# Reshaping a minibinder against a Hyphobacterium DsbA family protein

The target was a DsbA family protein from Hyphobacterium, possibly a single domain of it.

Target sequence: MTTPVCFFGFRSPYSRIGLAKLKAAGVRPEMIPFTGPPDGVPFFNPTDSQPKLEYYLEDIPRMTARAGLTLAFPDTFELTSRLPNLAFHFADLADKGFDFACAASEARWGEGQDLNRHNVLAGIAAGLDLDLPDTATLKTSEAIRSAEAGARAAVTKHGIFGVPFLIADGQKYWGQDRFDLYLETIAA

Starting design, a 64-residue minibinder: MIEEFIKGIRDEEFFKFVVELYKIRDPDAFEKAFRERFPGYDPEELRKWAVFEWNVLNMFREDD

Predicted starting complex, target first:
Amino acid sequence: MTTPVCFFGFRSPYSRIGLAKLKAAGVRPEMIPFTGPPDGVPFFNPTDSQPKLEYYLEDIPRMTARAGLTLAFPDTFELTSRLPNLAFHFADLADKGFDFACAASEARWGEGQDLNRHNVLAGIAAGLDLDLPDTATLKTSEAIRSAEAGARAAVTKHGIFGVPFLIADGQKYWGQDRFDLYLETIAA
Amino acid sequence: MIEEFIKGIRDEEFFKFVVELYKIRDPDAFEKAFRERFPGYDPEELRKWAVFEWNVLNMFREDD
């Protein structure tokens, strides 16, 4: 039996739901931030399909509510995941990656906080007894660069095409609703 | 309530227009498109919906 591996993204409200389910069940996987599918693998996008976009606009609130969570609209249009991912790697190197990913995902989607801001990330880290370095330090850390490379290699190795995505005991579970299937399996 | 209204009167032409604004990364124009499409609605509520829609589009964008 191996530790589960969870691929996640701070821009995904479905990722937040999946992480909340794992946390509630006491499951603490190795966490890997997803920055896109492997080179040459398409990334599905609703920009070419109004029915797909409309589906997500309906489905995200209902699945959030079904999970017992509040959905707050962010105050900002754009999240580039780079800064929160750097903060995640810092926390993960201190063995607090799962806790950080959960707290930051809740801050963004449950409280509408702007994860592009260092002081927001520093506050989350401080709640985990971590002193988050400034942005310049995060960007130049060799340990974080190595962790970023490792995360990218893992996406390629496992063929990860979207998030949230859990790998456990040789089985793959894509989507927050498939995390329910995993959790049912381990509860047996 | 406003989400139900927006859903009920949107069309393919409006969809294509705002998607192009998203692709060129112009959130001010994106928000303005909502205000112009739905005149008479509270601009603050329209902004919340525009922000939500942008973030849904953005969940499928590769980082960096």

All structures were predicted, and each outcome came from comparing modelled interfaces, not from measurement.

The binder had four helices and leaned mainly on the last. From helix 4, F52 and V56 lay against target L57 and I60, W54 against target F77, and M59 and F60 reached target P13, Y14 and the F43–P46 loop. Helix 2 covered target T47, helix 3 touched target F77, and the tail ran past target R11 and T35–P37. Changes always refer to the binder, and each step was built on and compared with the running best.

## Step 1

R10H+K23R+A50N+E62L sent computed binding sharply down, and the complex could not be placed reliably. Binder R10 had grazed target Q50, K23 had touched target T47, A50 had faced target F77, and E62 in the tail had rested on target G36, P37 and F43. Polar asparagine may have suited the aromatic ring poorly, but no new contacts could be read.

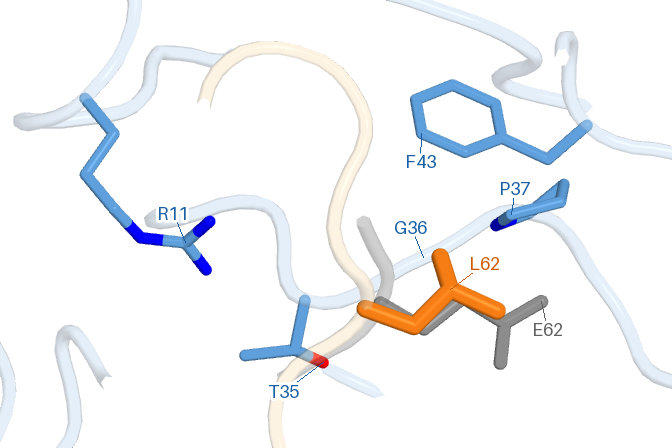
E62L beside target G36, P37 and F43, with the old side chain gray, the new one orange and target residues blue. Dashes in these pictures mark polar contacts in a single prediction; the description keeps to bonds found in a majority of the models.

## Step 2

With F15N+K23L+R47Y+N55T, predicted affinity was far lower and the binding position uncertain. Binder F15 in helix 2 had covered target T47, S49, Q50 and L53, a span asparagine would struggle to fill. Also at stake were K23's contact with target T47 and helix 4's hydrogen bonds, from R47 to the target D75 backbone and from N55 to target R108.

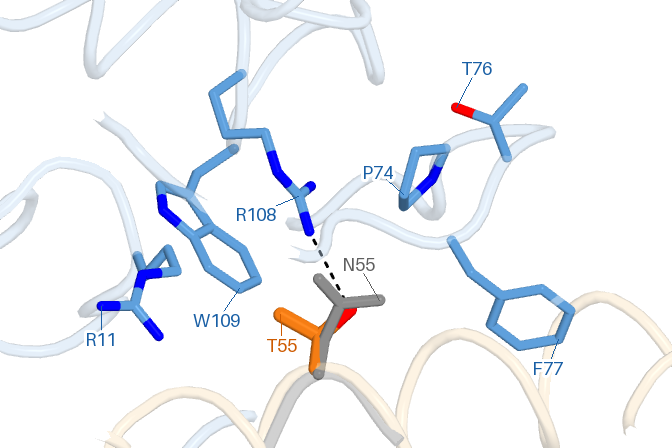
N55T near target R108 and W109.

## Step 3

F15M+A50V+E62Q lowered predicted affinity. Binder M15 kept target Q50 and L53 but lost T47 and S49. V50 still met target F77, while Q62 retained only target G36. Thinner packing at helix 2 and the tail may have been the cost, and the starting design remained the running best.

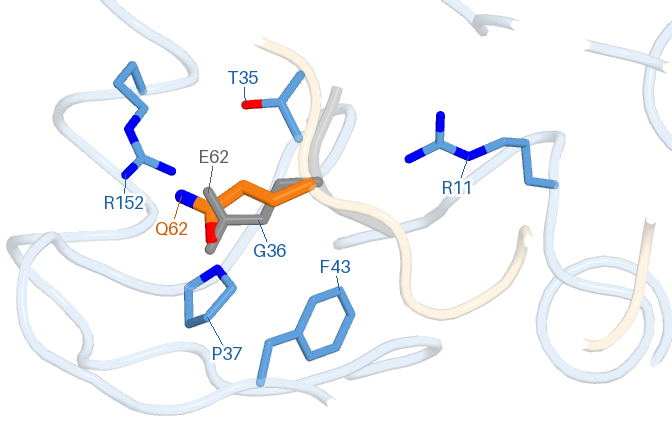
E62Q near target G36, P37 and F43.

## Step 4

Computed binding fell steeply with K7M+F30L, which yielded no trustworthy complex. Binder K7 in helix 1 had made no lasting contact, whereas F30 in helix 3 had packed against target F77. Removing that ring may have weakened the contact or the binder's own fold.

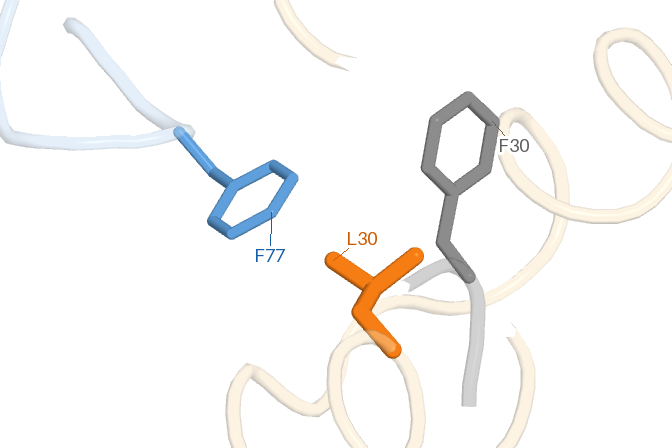
F30L beside target F77, with the variant superimposed on the earlier design's pose.

## Step 5

V19F+A50M gave a much lower predicted affinity and no dependable placement. Binder V19 had rested against target T47, and A50 against target F77. Both replacements were bulkier, so crowding was a plausible cause.

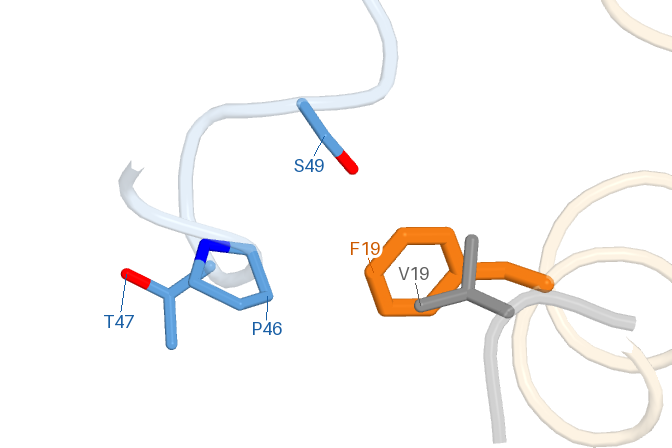
V19F near target P46, T47 and S49.

## Step 6

After K7R+W54L, computed binding went far down and the arrangement was unresolved. Binder W54 in helix 4 had packed on target F77 and hydrogen-bonded to its backbone and to target E78. Leucine has neither a broad ring nor a side-chain donor, making it a likelier cause than the change at position 7, which had lacked steady contacts.

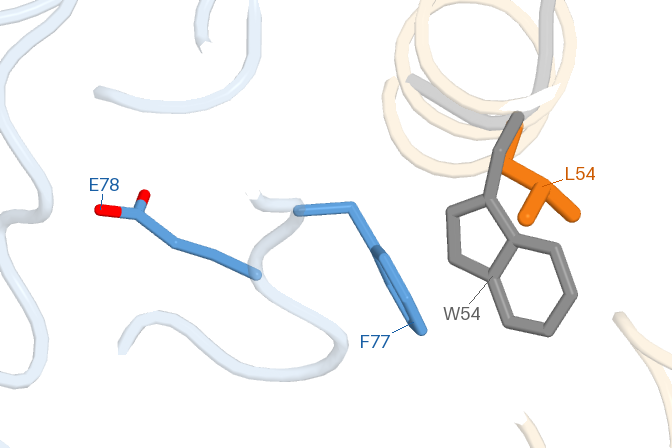
W54L beside target F77 and E78.

## Step 7

N55A+D63E raised predicted affinity and became the running best. Binder A55 gave up the hydrogen bond to target R108 and only brushed R108 and W109. In the tail, E63 kept the salt bridge to target R11 and the backbone pairing with target T35, and added hydrogen bonds to target T80 and the S81 backbone. Glutamate's longer reach may have helped, though the pair was not separated.

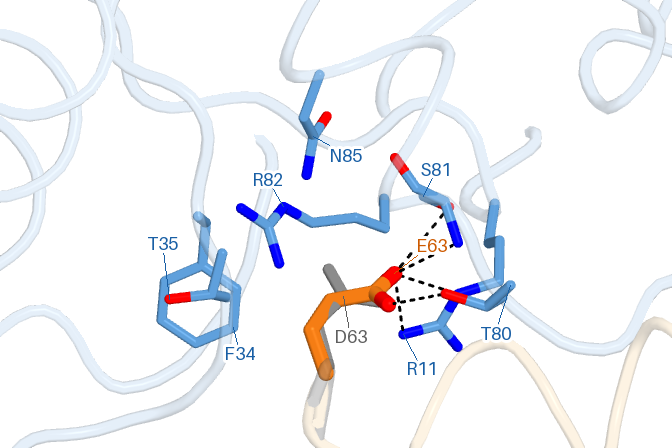
D63E among target R11, T35, T80 and S81.

## Step 8

Computed binding went up with V19T+E53A+N58L+E62K, and all four changes were carried forward. Binder K62 formed a salt bridge with target D39 and a hydrogen bond to the P37 backbone, despite the like charge of target R152 nearby. L58 in helix 4 kept its backbone bond to target R11 and traded a bond to the target E78 backbone for packing on both residues. T19 still met target T47, while A53 drew back from target L53. The new charge pair and packing could both have contributed.

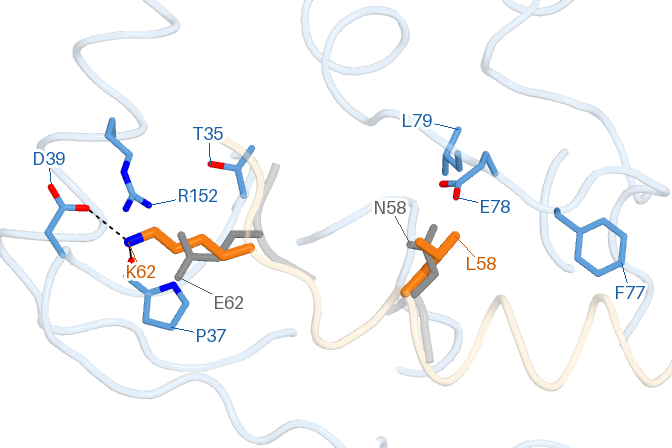
E62K and N58L near target P37, D39, E78, L79 and R152.

## Step 9

T19I+K23A+R47K+F60L left predicted affinity much lower. Binder L60, at the end of helix 4, lost target F43 and N45, suggesting that the loop suited a full aromatic ring. K47 lost the bond to the target D75 backbone and hardly reached F77. In helix 2, I19 kept target T47 but A23 let go of it.

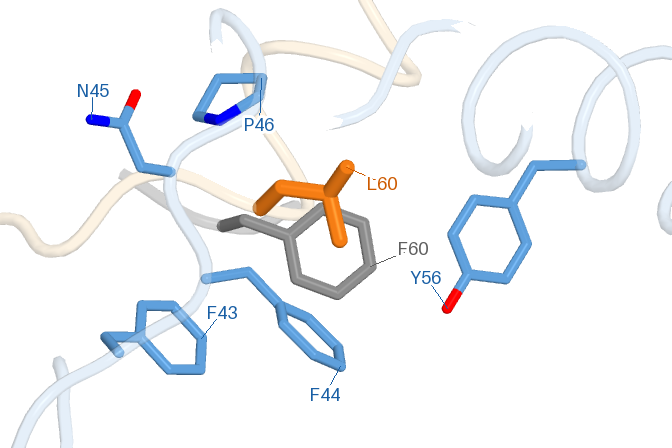
F60L against target F43, F44, N45, P46 and Y56.

## Step 10

R10K+P27M+R61Q+E63D drove computed binding far down. Binder K10 in helix 1 lost the salt bridge that arginine had by then formed with target E54, and Q61 lost one with target E78. M27 in helix 3 touched target E78 as well as F77, while binder W54 lost its bond to the F77 backbone. D63 kept essentially all of glutamate's contacts, so these did not explain the drop.

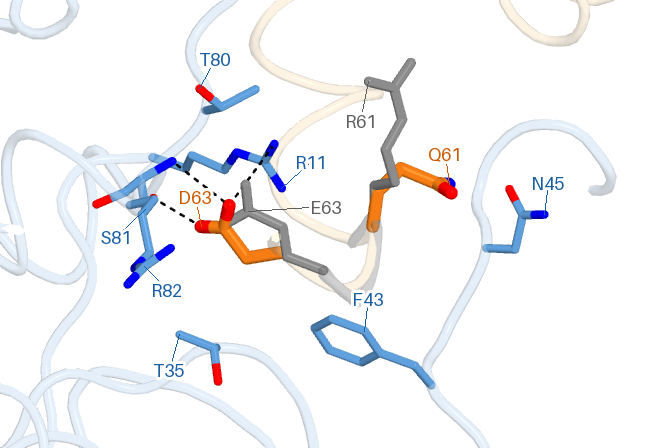
E63D and R61Q near target R11, T35, T80 and S81.

## Step 11

Predicted affinity was far lower for I6P+P27E+R47E+K62H. Binder I6 had packed on target E54, L57 and E58; proline, which tends to break helices, made no steady contact. E27 stayed on target F77, but E47 lost both F77 and D75, perhaps repelled by that acidic loop. H62 touched only target G36, giving up the D39 salt bridge.

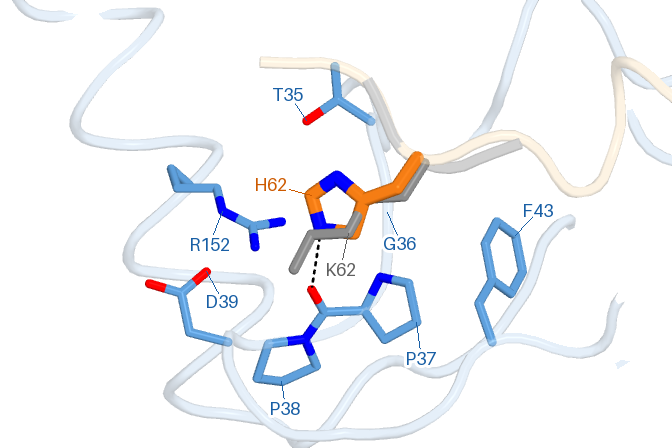
K62H near target G36, P37, D39 and R152.

## Step 12

M1L+I9L+Y22F+F52Y left computed binding about level and was not kept. Binder Y52 gained a hydrogen bond to the target L57 backbone but lost packing on target I60 and P61, possibly an even trade. F22 met target T47 as tyrosine had, L9 loosened from target L53, and position 1 stayed clear of the interface.

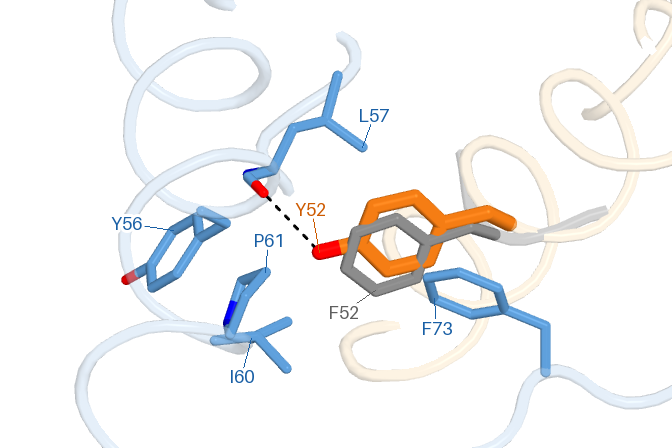
F52Y among target L57, I60, P61 and F73.

## Step 13

With I2E+F5L+K23Y+K48I, computed binding dropped heavily. Binder Y23 gained hydrogen bonds to target N45 and T47, E2 reached target F73, and I48 skimmed F73 as lysine had. However, L5 lost target L57, and binder I6 and I9 also shed contacts. A loosened helix 1 may have outweighed the new bonds.

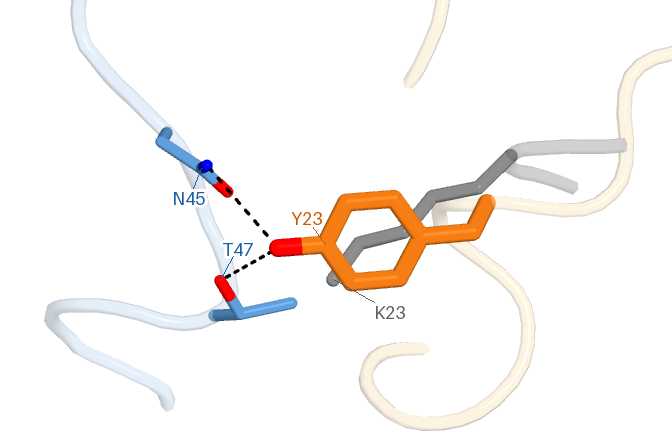
K23Y beside target N45 and T47.

## Step 14

R10F+L57E+L58M+K62E made predicted affinity much lower. Binder E57 put a charge where leucine had packed on target P46, T47 and L53, and made only glancing contact. F10 lost the salt bridge to target E54, and E62 lost the one to target D39. M58 shifted its packing from target R11 and E78 to L79. A charge on a largely nonpolar patch and the lost ion pairs were plausible causes.

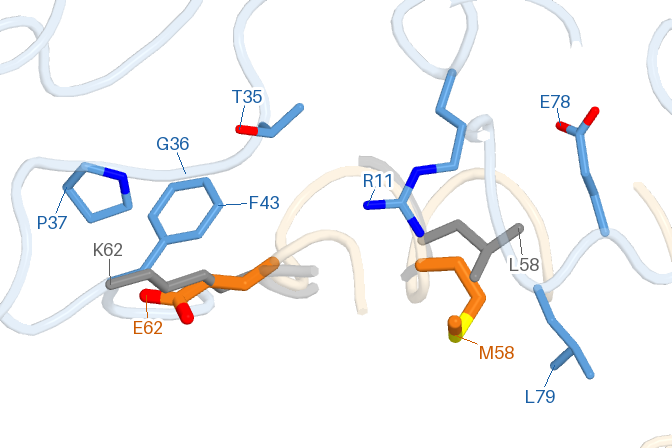
K62E and L58M near target R11, P37, F43, E78 and L79.

## Step 15

Predicted affinity was higher with I9L+V51A+R61K, which became the running best. Binder A51 kept target F77 but left T76, while its helix 4 neighbors K48 and W49 settled on target F73, and A55 on target W109. The smaller side chain may have let the helix sit closer. K61 shed both the salt bridge to target E78 and a like-charge approach to target R11. L9 only brushed target L53, as in step 12.

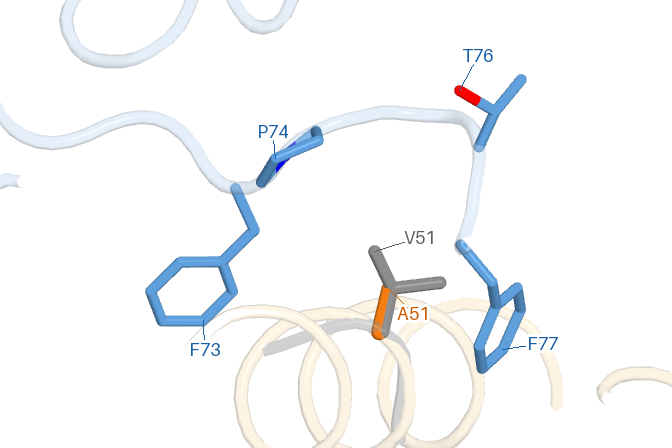
V51A near target F73, P74, T76 and F77.

## Step 16

L9Q+R25E+A51L+M59L took computed binding steeply down. Binder E25, in the loop after helix 2, lost the salt bridge to target E78, where it would bring a like charge. L59 exchanged target Y14 for S12, and Q9 made no steady contact. L51 touched more of the target's D75–F77 loop, but its bulk may have displaced helix 4.

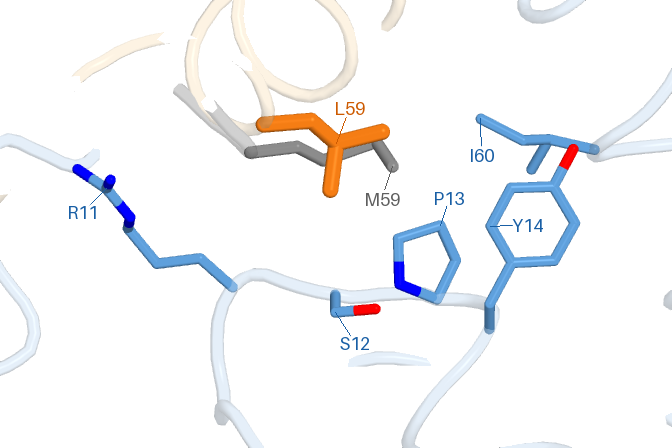
M59L near target S12, P13 and Y14.

## Step 17

K7E+D26N left predicted affinity essentially unchanged and was not adopted. Neither position, in helix 1 or the loop before helix 3, contacted the target steadily before or after, consistent with the flat result.

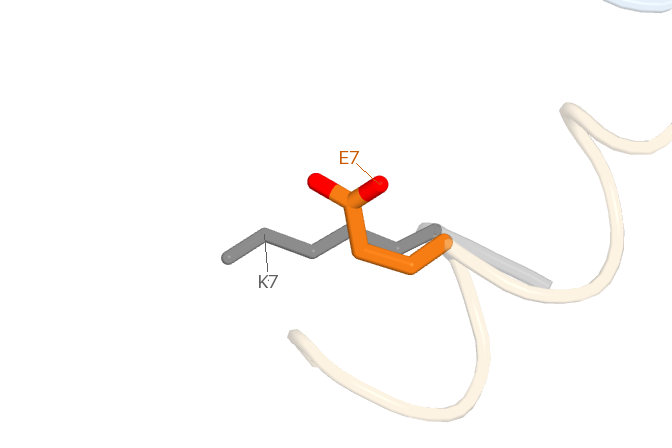
K7E, with no target residue close enough to be drawn.

## What this target wants from a binder

The best design came from step 15 and carried I9L+V19T+V51A+E53A+N55A+N58L+R61K+E62K+D63E. Its computed binding was far above the start's, with a confidently modelled interface.

Final sequence: MIEEFIKGLRDEEFFKFVTELYKIRDPDAFEKAFRERFPGYDPEELRKWAAFAWAVLLMFKKED

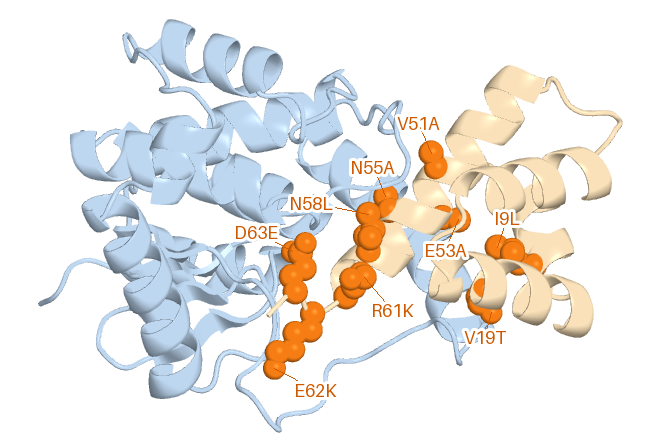
The final complex, with the target pale blue, the binder pale orange and side chains that differ from the start as orange spheres.

Because changes came in groups, preferences at single positions were inferences. The predictions favored large nonpolar side chains along helix 4: binder F52 on target L57, I60 and F73; W54 on target F77; V56 and L57 on target L53; L58 on target E78 and L79; M59 on target P13 and Y14; and F60 on the target's F43–P46 loop. Between these they favored alanine at binder positions 50, 51, 53 and 55. Binder F5 and I6 on target L57, F15 on target T47–L53 and F30 on target F77 completed the packing.

Around the edge, the predictions favored complementary charges: binder R10 with target E54, R25 with target E78, K62 with target D39 and E63 with target R11, plus binder R47 bonding to the target D75 backbone. They disfavored sets of changes that shrank the aromatic anchors, added bulk at binder 50 or 51, put proline in helix 1, or placed acids at binder 25, 47 or 57. New hydrogen bonds did not raise predicted affinity reliably when packing was lost alongside them.